# An antibody against transcription elongation factor 1 homolog

The starting design is an antibody Fv modelled against the strands of eukaryotic transcription elongation factor 1 homolog, reaching nearby loops and a helix.

Target sequence: MGKRKSRAKPPPKKRMDKLDTVFSCPFCNHGSSVECRIDMKNLIGEATCRICQETFSTTITALSEPIDIYSEWIDECEKVNNLDDDAA

Starting design: VH: QVQLVQSGAEVKKPGASVKVSCKAFGYTFTDHPIHWVRQAPGQGLEWVGWIVPEYDLTRYAQKFQGRVTMTRDTSISTAYMELSRLRSDDTAVYYCARLVGDGEPRFDSWGQGTMVTVSS VL: DIQMTQSPSSVSASVGDRVTIACQASQYIFNKLNWYQQRPGKAPQLLIYAASTLHSGVPSRFSGSGSGTDFTLTINSLQPEDFATYYCQQYNLSPYTFGGGTKLEIK

Predicted starting complex, target first:
């Protein structure tokens, strides 16, 4: 899950609206379905599955990349699942 | 005009199963997930799960894992929710709702609801 | 799961009043909040998404505000059709949880 794509190094420009996806959705498990958006003005990263429309937003830095947003989404999903297991 | 029309009220005994239908009108059925949300009498809204009709993909709330099955028939634009091993605390109105994604997921259209009553 | 706490659980008001309903998230959710209205005996209907964006056809007397953890729905100049139960819903981290609701009753 922490693998970096070589295609994820676009030239520095204005805000990137969309990058190619390689990530599987943690909810529907559809391959190459997660799209990440980076909003450098507000320092928000968003990950969205184009298939089931599940979504996640998180705070980013100028050095953040799509894989960082995706990895945080996976980590937050795991935290929620562990808490639910404990409470059951 | 988007519309979701659900099947009629059901009365069931504990241990039985119920299957609720949700027929979609006014849009391309396979373009949007369908969510199921229930509401016990006098209570709030509780998410049950979703189905992605295009790929027949499903996700269920942990509480319902093993008791709920969501299916669809794309030829008649209809989603289904089946809940098994019913108990009295499953008594609720069951809603289907269309999810619009476009970056801000929200339920922009709801079925009229199906009352399911579980009593001995 | 992200917990959504609504307050008050009920409120009585008169036609023409301004009413404010609060919703608090158990963790930071940015502006990822929907508001729904449910009239008695009816399905919920979408009012507001992204904390403050009015859904198509919703009267301008409804407004939403807030970000992070604290959100409000405001109804200016309450009308008879506005007596209903109001629910918030977060969509920052699945499952998309609802608040417990605020019932708005006629005084």
């Amino acid at each position: 899950m922490g693998k970096r794509k070589s295609r994820a190094k676009p030239p520095p420009k204005k805000r990137m609206d969309k990058l190619d996806t390689v990530f599987s959705c943690p909810f529907c498990n559809h391959g190459s379905s997660v799209e990440c958006r980076i909003d450098m003005k507000n320092l928000i990263g968003e990950a969205t599955c184009r298939i089931c429309q599940e979504t996640f937003s998180t705070t980013i830095t100028a050095l953040s990349e799509p894989i960082d947003i995706y990895s945080e989404w996976i980590d937050e999903c795991e935290k929620v699942n562990n808490l639910d297991d404990d409470a059951a | 005009q988007v519309q979701l029309v659900q099947s009629g009220a059901e009365v069931k005994k504990p241990g039985a199963s119920v299957k609720v239908s949700c027929k979609a009108f006014g849009y391309t059925f396979t373009d949007h997930p369908i969510h199921w949300v229930r509401q016990a009498p006098g209570q709030g809204l509780e998410w049950v799960g979703w189905i992605v009709p295009e790929y027949d993909l499903t996700r269920y709330a942990q509480k319902f894992q093993g008791r709920v099955t969501m299916t669809r028939d794309t030829s008649i634009s209809t989603a289904y929710m089946e809940l098994s091993r019913l108990r009295s605390d499953d008594t609720a109105v069951y809603y289907c709702a269309r999810l619009v994604g476009d970056g801000e997921p929200r339920f922009d259209s709801w079925g009229q609801g199906t009352m399911v009553t579980v009593s001995s | 799961d992200i917990q959504m706490t609504q307050s008050p659980s009920s409120v009585s008001a008169s036609v023409g009043d301004r009413v404010t309903i609060a919703c608090q998230a158990s963790q930071y959710i940015f502006n990822k909040l929907n508001w729904y209205q449910q009239r008695p005996g009816k399905a919920p209907q979408l009012l507001i998404y992204a904390a403050s964006t009015l859904h198509s056809g919703v009267p301008s007397r409804f407004s939403g505000s807030g970000s992070g953890t604290d959100f409000t729905l405001t109804i200016n100049s309450l009308q008879p059709e506005d007596f209903a139960t109001y629910y918030c819903q977060q969509y920052n981290l699945s499952p998309y949880t609802f608040g417990g609701g605020t019932k708005l009753e006629i005084k």

Numbering runs sequentially along each chain, without an antibody scheme. Heavy-chain CDR-H2 covers target loop residues F27, C28, I51 and C52. CDR-H3 and light-chain CDR-L3 follow the target strand that begins at Q53, and both chains meet target E54.

All structures and effects on binding here are computed, not measured. Each step mutates the template, the best design so far, and is compared with it.

## Along the central strand

Step 1. What do heavy-chain R59N and D102I do together with light-chain S94G? Heavy-chain R59 and light-chain S94 both touch target F27 and engage E54, by salt bridge and hydrogen bond respectively. Heavy-chain D102 grazes target Q53.

Prediction: The variant ranks better and becomes the template. Heavy-chain N59 hydrogen-bonds to the target F27 backbone, and heavy-chain I102 rests against target Q53. Light-chain G94 makes little contact, while light-chain Y96 gains a bond to the target Q53 backbone. This step alone cannot apportion credit.

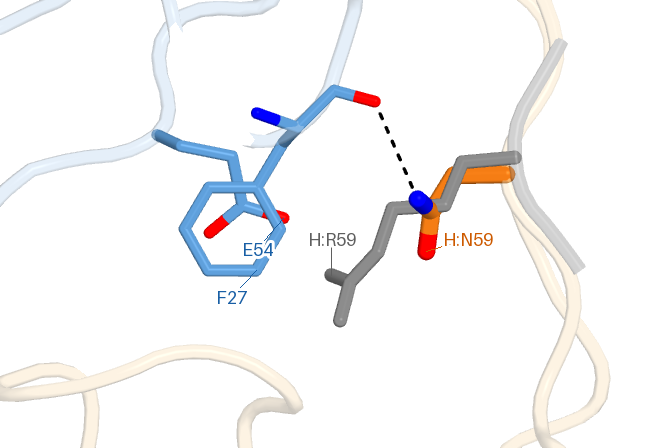
Heavy-chain R59N beside target F27 and E54, with the old side chain gray, the new orange and the target blue. The close-ups each come from a single predicted structure, whose polar contacts are dashed; the text goes by what most predictions agree on, which may be fewer bonds.

Step 2. Light-chain N92 hydrogen-bonds to the target S57 backbone. How does N92S fare?

Prediction: It scores below the template. Serine only brushes target T55, F56 and S57, and is probably too short to make the bond.

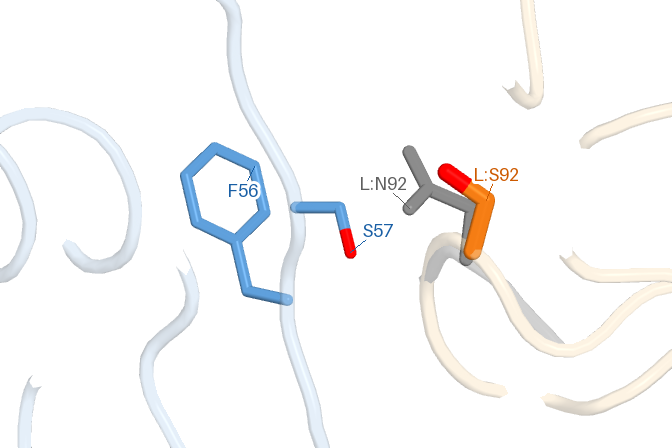
Light-chain N92S beside target F56 and S57.

Step 3. What follows from heavy-chain G101S and G103H plus light-chain K32L? The glycines skim target E46, T48, Q53 and T55, and the lysine forms a salt bridge with E46.

Prediction: The design ranks far worse, with no reliable placement. Lost charge pairing or a crowded CDR-H3 could be responsible.

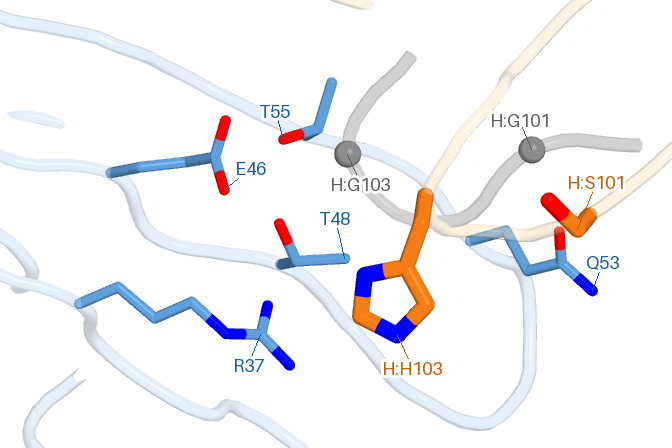
Heavy-chain G103H and G101S, overlaid on the template's pose, near target E46, T48, Q53 and T55.

Step 4. Light-chain G94 hardly reaches target F27 and E54. What does G94Y do?

Prediction: It scores far below the template. Tyrosine meets target F27, but the antibody shifts and light-chain Y96 loses its bonds to target Q53 and E54. The ring likely needs more room than this site offers.

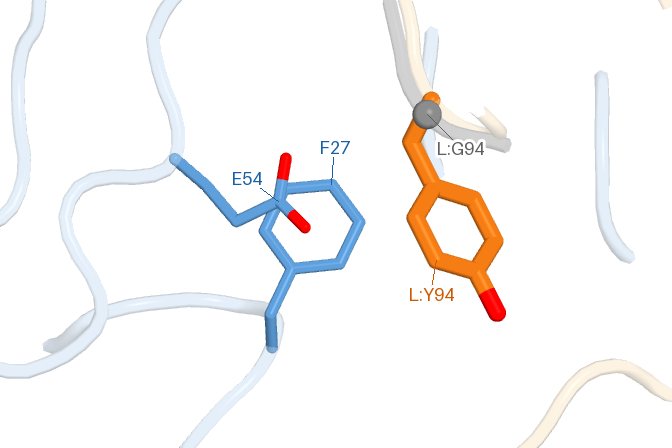
Light-chain G94Y beside target F27 and E54.

Step 5. How about heavy-chain N59D with light-chain F30N and Y96P? The asparagine bonds to the target F27 backbone, the phenylalanine covers target I44 and S57 through T59, and the tyrosine bonds to target Q53, E54 and T55.

Prediction: The combination is expected to diminish binding greatly, and its pose is uncertain. Losing both aromatic rings may contribute.

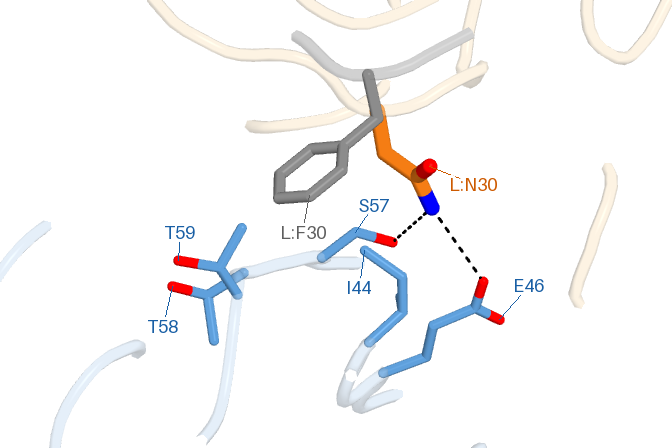
Light-chain F30N near target I44, S57, T58 and T59.

Step 6. What happens when light-chain N92, bonded to the target S57 backbone, lengthens through N92Q?

Prediction: This ranks better and is carried forward. Glutamine keeps the bond and also lies against target S57. That closer fit apparently outweighs the loss of light-chain Y96's bond to the target T55 backbone.

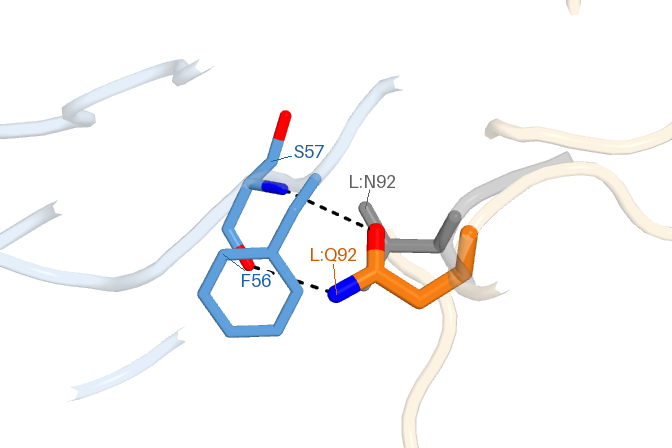
Light-chain N92Q beside target F56 and S57.

## The loops and their neighbours

Step 7. What comes of heavy-chain P33H and L99N with light-chain Q92H? The proline touches target C52 and Q53, the leucine Q53, and the glutamine S57.

Prediction: The variant scores far below the template and cannot be placed with confidence. Polar replacements may spoil the packing around target Q53, though no mutation is tested alone.

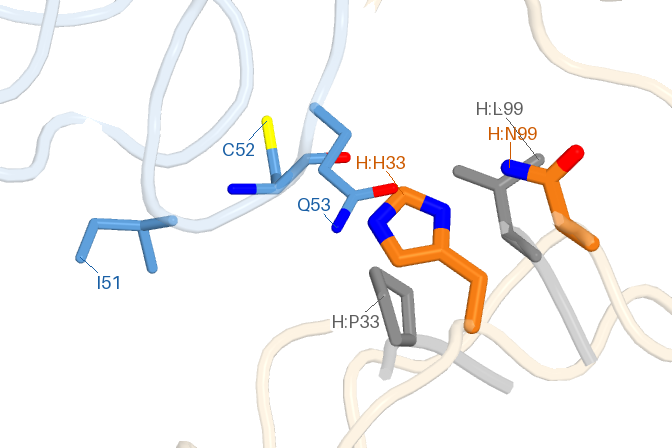
Heavy-chain P33H and L99N near target I51, C52 and Q53.

Step 8. Light-chain G94 makes only faint contact with target F27 and E54. How does the reversion G94S compare?

Prediction: It ranks worse. Serine regains its contact with target F27 and its bond to E54, but heavy-chain N59 loses its backbone bond. Glycine may help by leaving its neighbours room to settle.

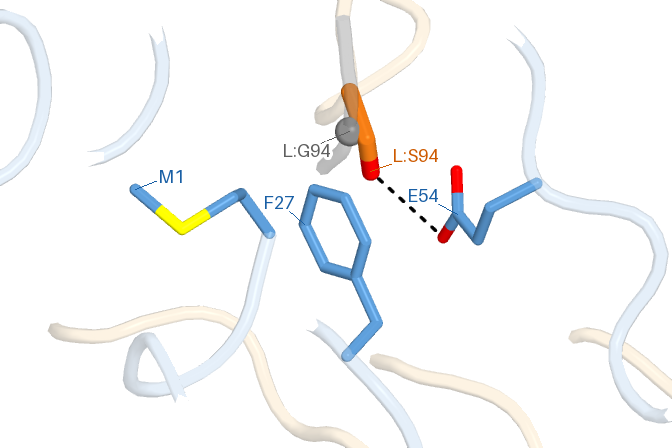
Light-chain G94S beside target F27 and E54.

Step 9. What about heavy-chain Y55R with light-chain Y91F and L93K? Heavy-chain Y55 lies against target H30 and I51, light-chain Y91 against target T55, and light-chain L93 against target helix residue E76.

Prediction: Together they rank far worse, leaving no dependable pose. The new charges may be costly where uncharged side chains fit, but the cause is unresolved.

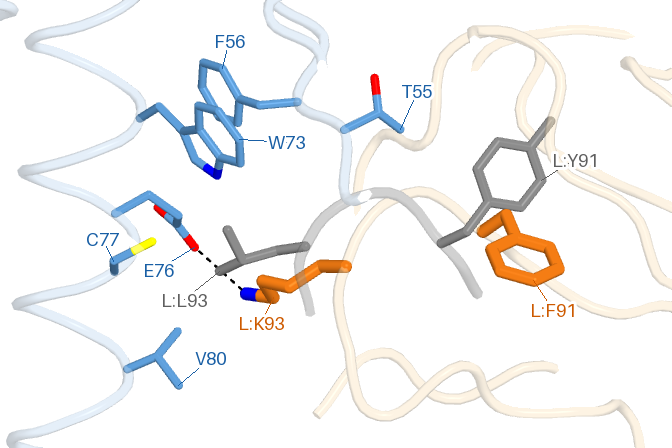
Light-chain L93K and Y91F near target T55, F56, E76 and V80.

Step 10. Heavy-chain W50 spans target F27, C28 and C52 and hydrogen-bonds to E54. What is the effect of W50L?

Prediction: It is predicted to diminish binding sharply. Of those partners, leucine retains only F27. The broad indole ring and its NH donor likely serve this site in ways a smaller hydrocarbon cannot.

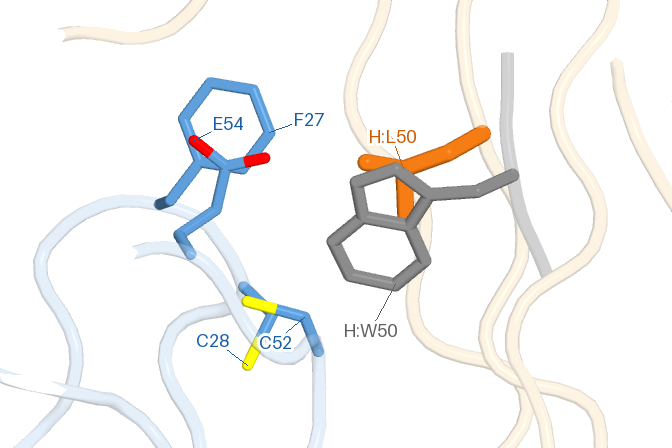
Heavy-chain W50L among target F27, C28, C52 and E54.

Step 11. Heavy-chain L57 rests on target C28 and H30. Where does L57I rank?

Prediction: It is about level, so the template stays. Isoleucine keeps target C28 but loses H30, suggesting some tolerance for shape here.

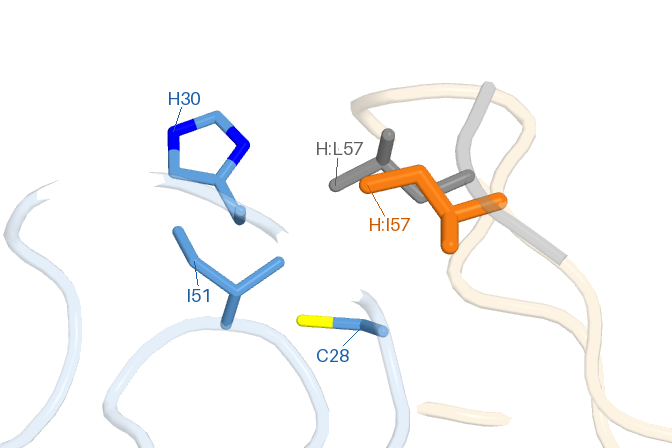
Heavy-chain L57I near target C28, H30 and I51.

## Backbone contacts and the surroundings of target E54

Step 12. Light-chain Q92 lies against target S57 and bonds to its backbone. What does Q92D change?

Prediction: The design scores far below the template. Aspartate keeps a backbone bond but not the packing, and heavy-chain N59 loses its bond to target F27. A negative charge may also be poorly accommodated here.

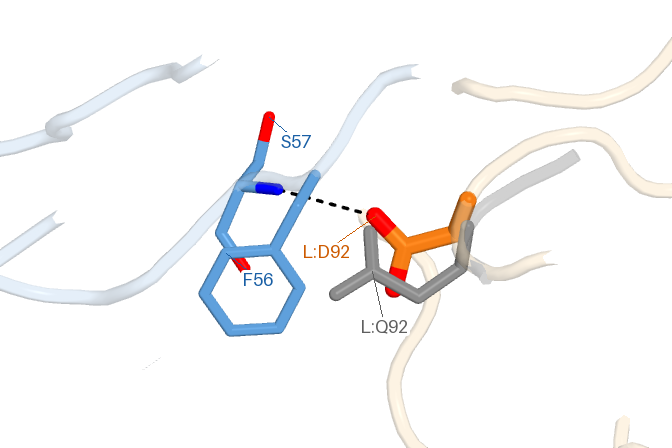
Light-chain Q92D beside target F56 and S57.

Step 13. Light-chain Y96 touches target E54 and hydrogen-bonds to it and to the Q53 backbone. How does Y96W fare?

Prediction: It is predicted to boost binding and joins the template. Tryptophan keeps both interactions with target E54 but drops the Q53 bond, while light-chain K32 gains a bond to target T55. The larger ring may seat the light chain better.

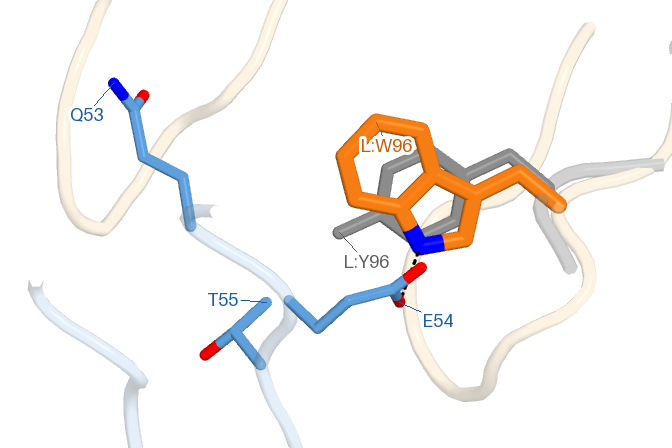
Light-chain Y96W beside target Q53, E54 and T55.

Step 14. Heavy-chain N59 bonds to the target F27 backbone. What does the reversion N59R bring?

Prediction: The ranking is about unchanged, and asparagine stays. Arginine touches target F27 and bonds to the P26 and F27 backbones, while light-chain K32 loses its bond to target T55. These changes may cancel.

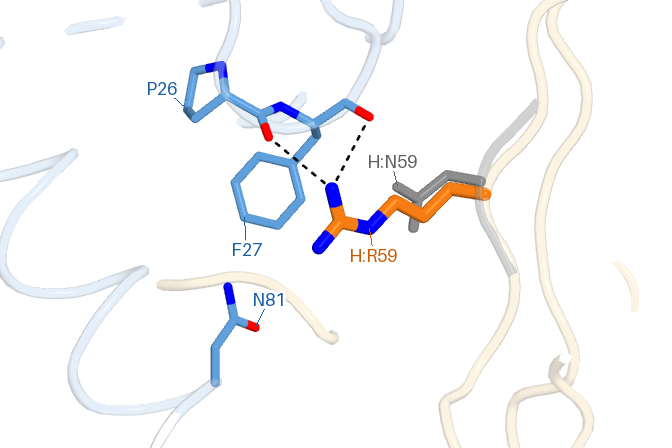
Heavy-chain N59R near target P26, F27 and N81.

Step 15. What if light-chain Q92Y puts a ring in place of the glutamine holding target S57?

Prediction: It ranks far worse, and no trustworthy pose emerges. Tyrosine is plausibly too bulky beside the strand.

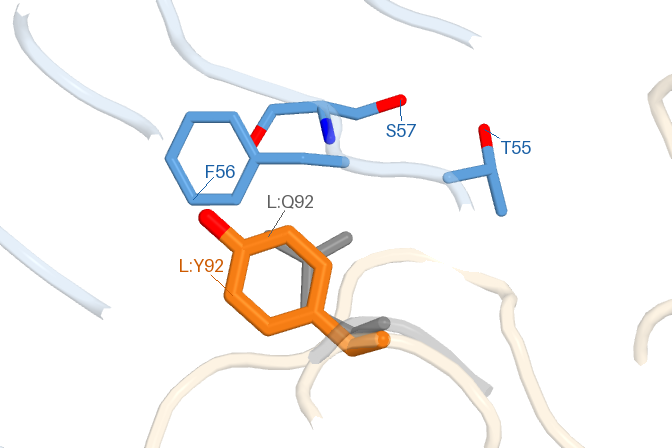
Light-chain Q92Y, overlaid on the template's pose, near target T55, F56 and S57.

Step 16. Heavy-chain I102 leans on target Q53. How does I102Q compare?

Prediction: It scores below the template. Glutamine merely grazes target R50 and Q53, and heavy-chain P105 loses contact with target T55. A branched nonpolar side chain seems to sit better here.

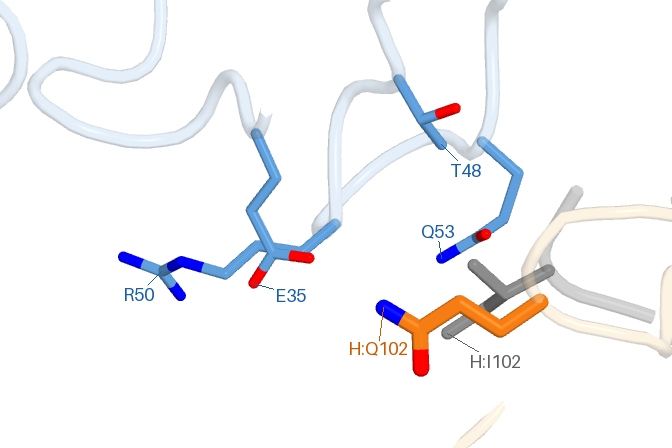
Heavy-chain I102Q near target T48, R50 and Q53.

Step 17. Heavy-chain L57 still touches target C28 and H30. What does L57I do with light-chain W96 now present?

Prediction: It ranks about the same, and leucine is retained. Isoleucine again keeps only target C28, and light-chain K32's bond to target T55 disappears at little apparent cost.

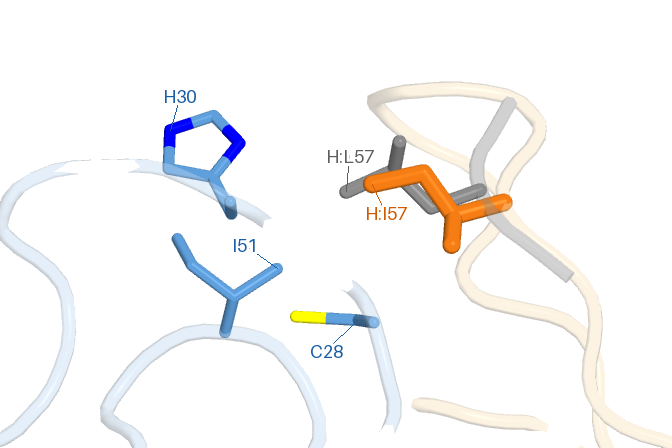
Heavy-chain L57I beside target C28, H30 and I51.

## The whole interface

The best design carries heavy-chain R59N and D102I with light-chain N92Q, S94G and Y96W. It ranks far better than the start, and its interface is predicted with confidence.

Final design: VH: QVQLVQSGAEVKKPGASVKVSCKAFGYTFTDHPIHWVRQAPGQGLEWVGWIVPEYDLTNYAQKFQGRVTMTRDTSISTAYMELSRLRSDDTAVYYCARLVGIGEPRFDSWGQGTMVTVSS VL: DIQMTQSPSSVSASVGDRVTIACQASQYIFNKLNWYQQRPGKAPQLLIYAASTLHSGVPSRFSGSGSGTDFTLTINSLQPEDFATYYCQQYQLGPWTFGGGTKLEIK

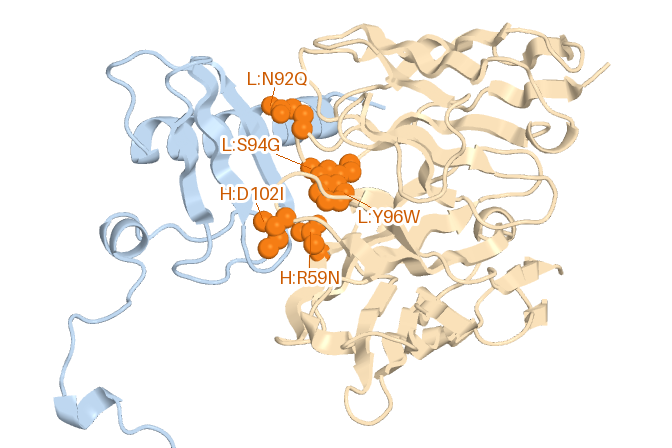
The final complex, with the target pale blue, the binder pale orange and side chains that differ from the start as orange spheres.

The predictions favor tryptophans that hydrogen-bond to target E54 at heavy-chain 50 and light-chain 96, the former also covering target F27, C28 and C52. Among the residues tried, they prefer glycine at light-chain 94, glutamine's long neutral amide at light-chain 92 against target S57, and nonpolar isoleucine at heavy-chain 102 against target Q53. Heavy-chain 57 accepts leucine or isoleucine, and heavy-chain 59 asparagine or arginine.

Heavy-chain P33, Y55 and L99 and light-chain F30, Y91 and L93 supply further packing, and light-chain K32 pairs with target E46. Keeping them looks prudent, though they are tested only in combinations. The predictions argue against serine or tyrosine at light-chain 94, a short, acidic or aromatic residue at light-chain 92, glutamine at heavy-chain 102, and shrinking heavy-chain W50 to leucine.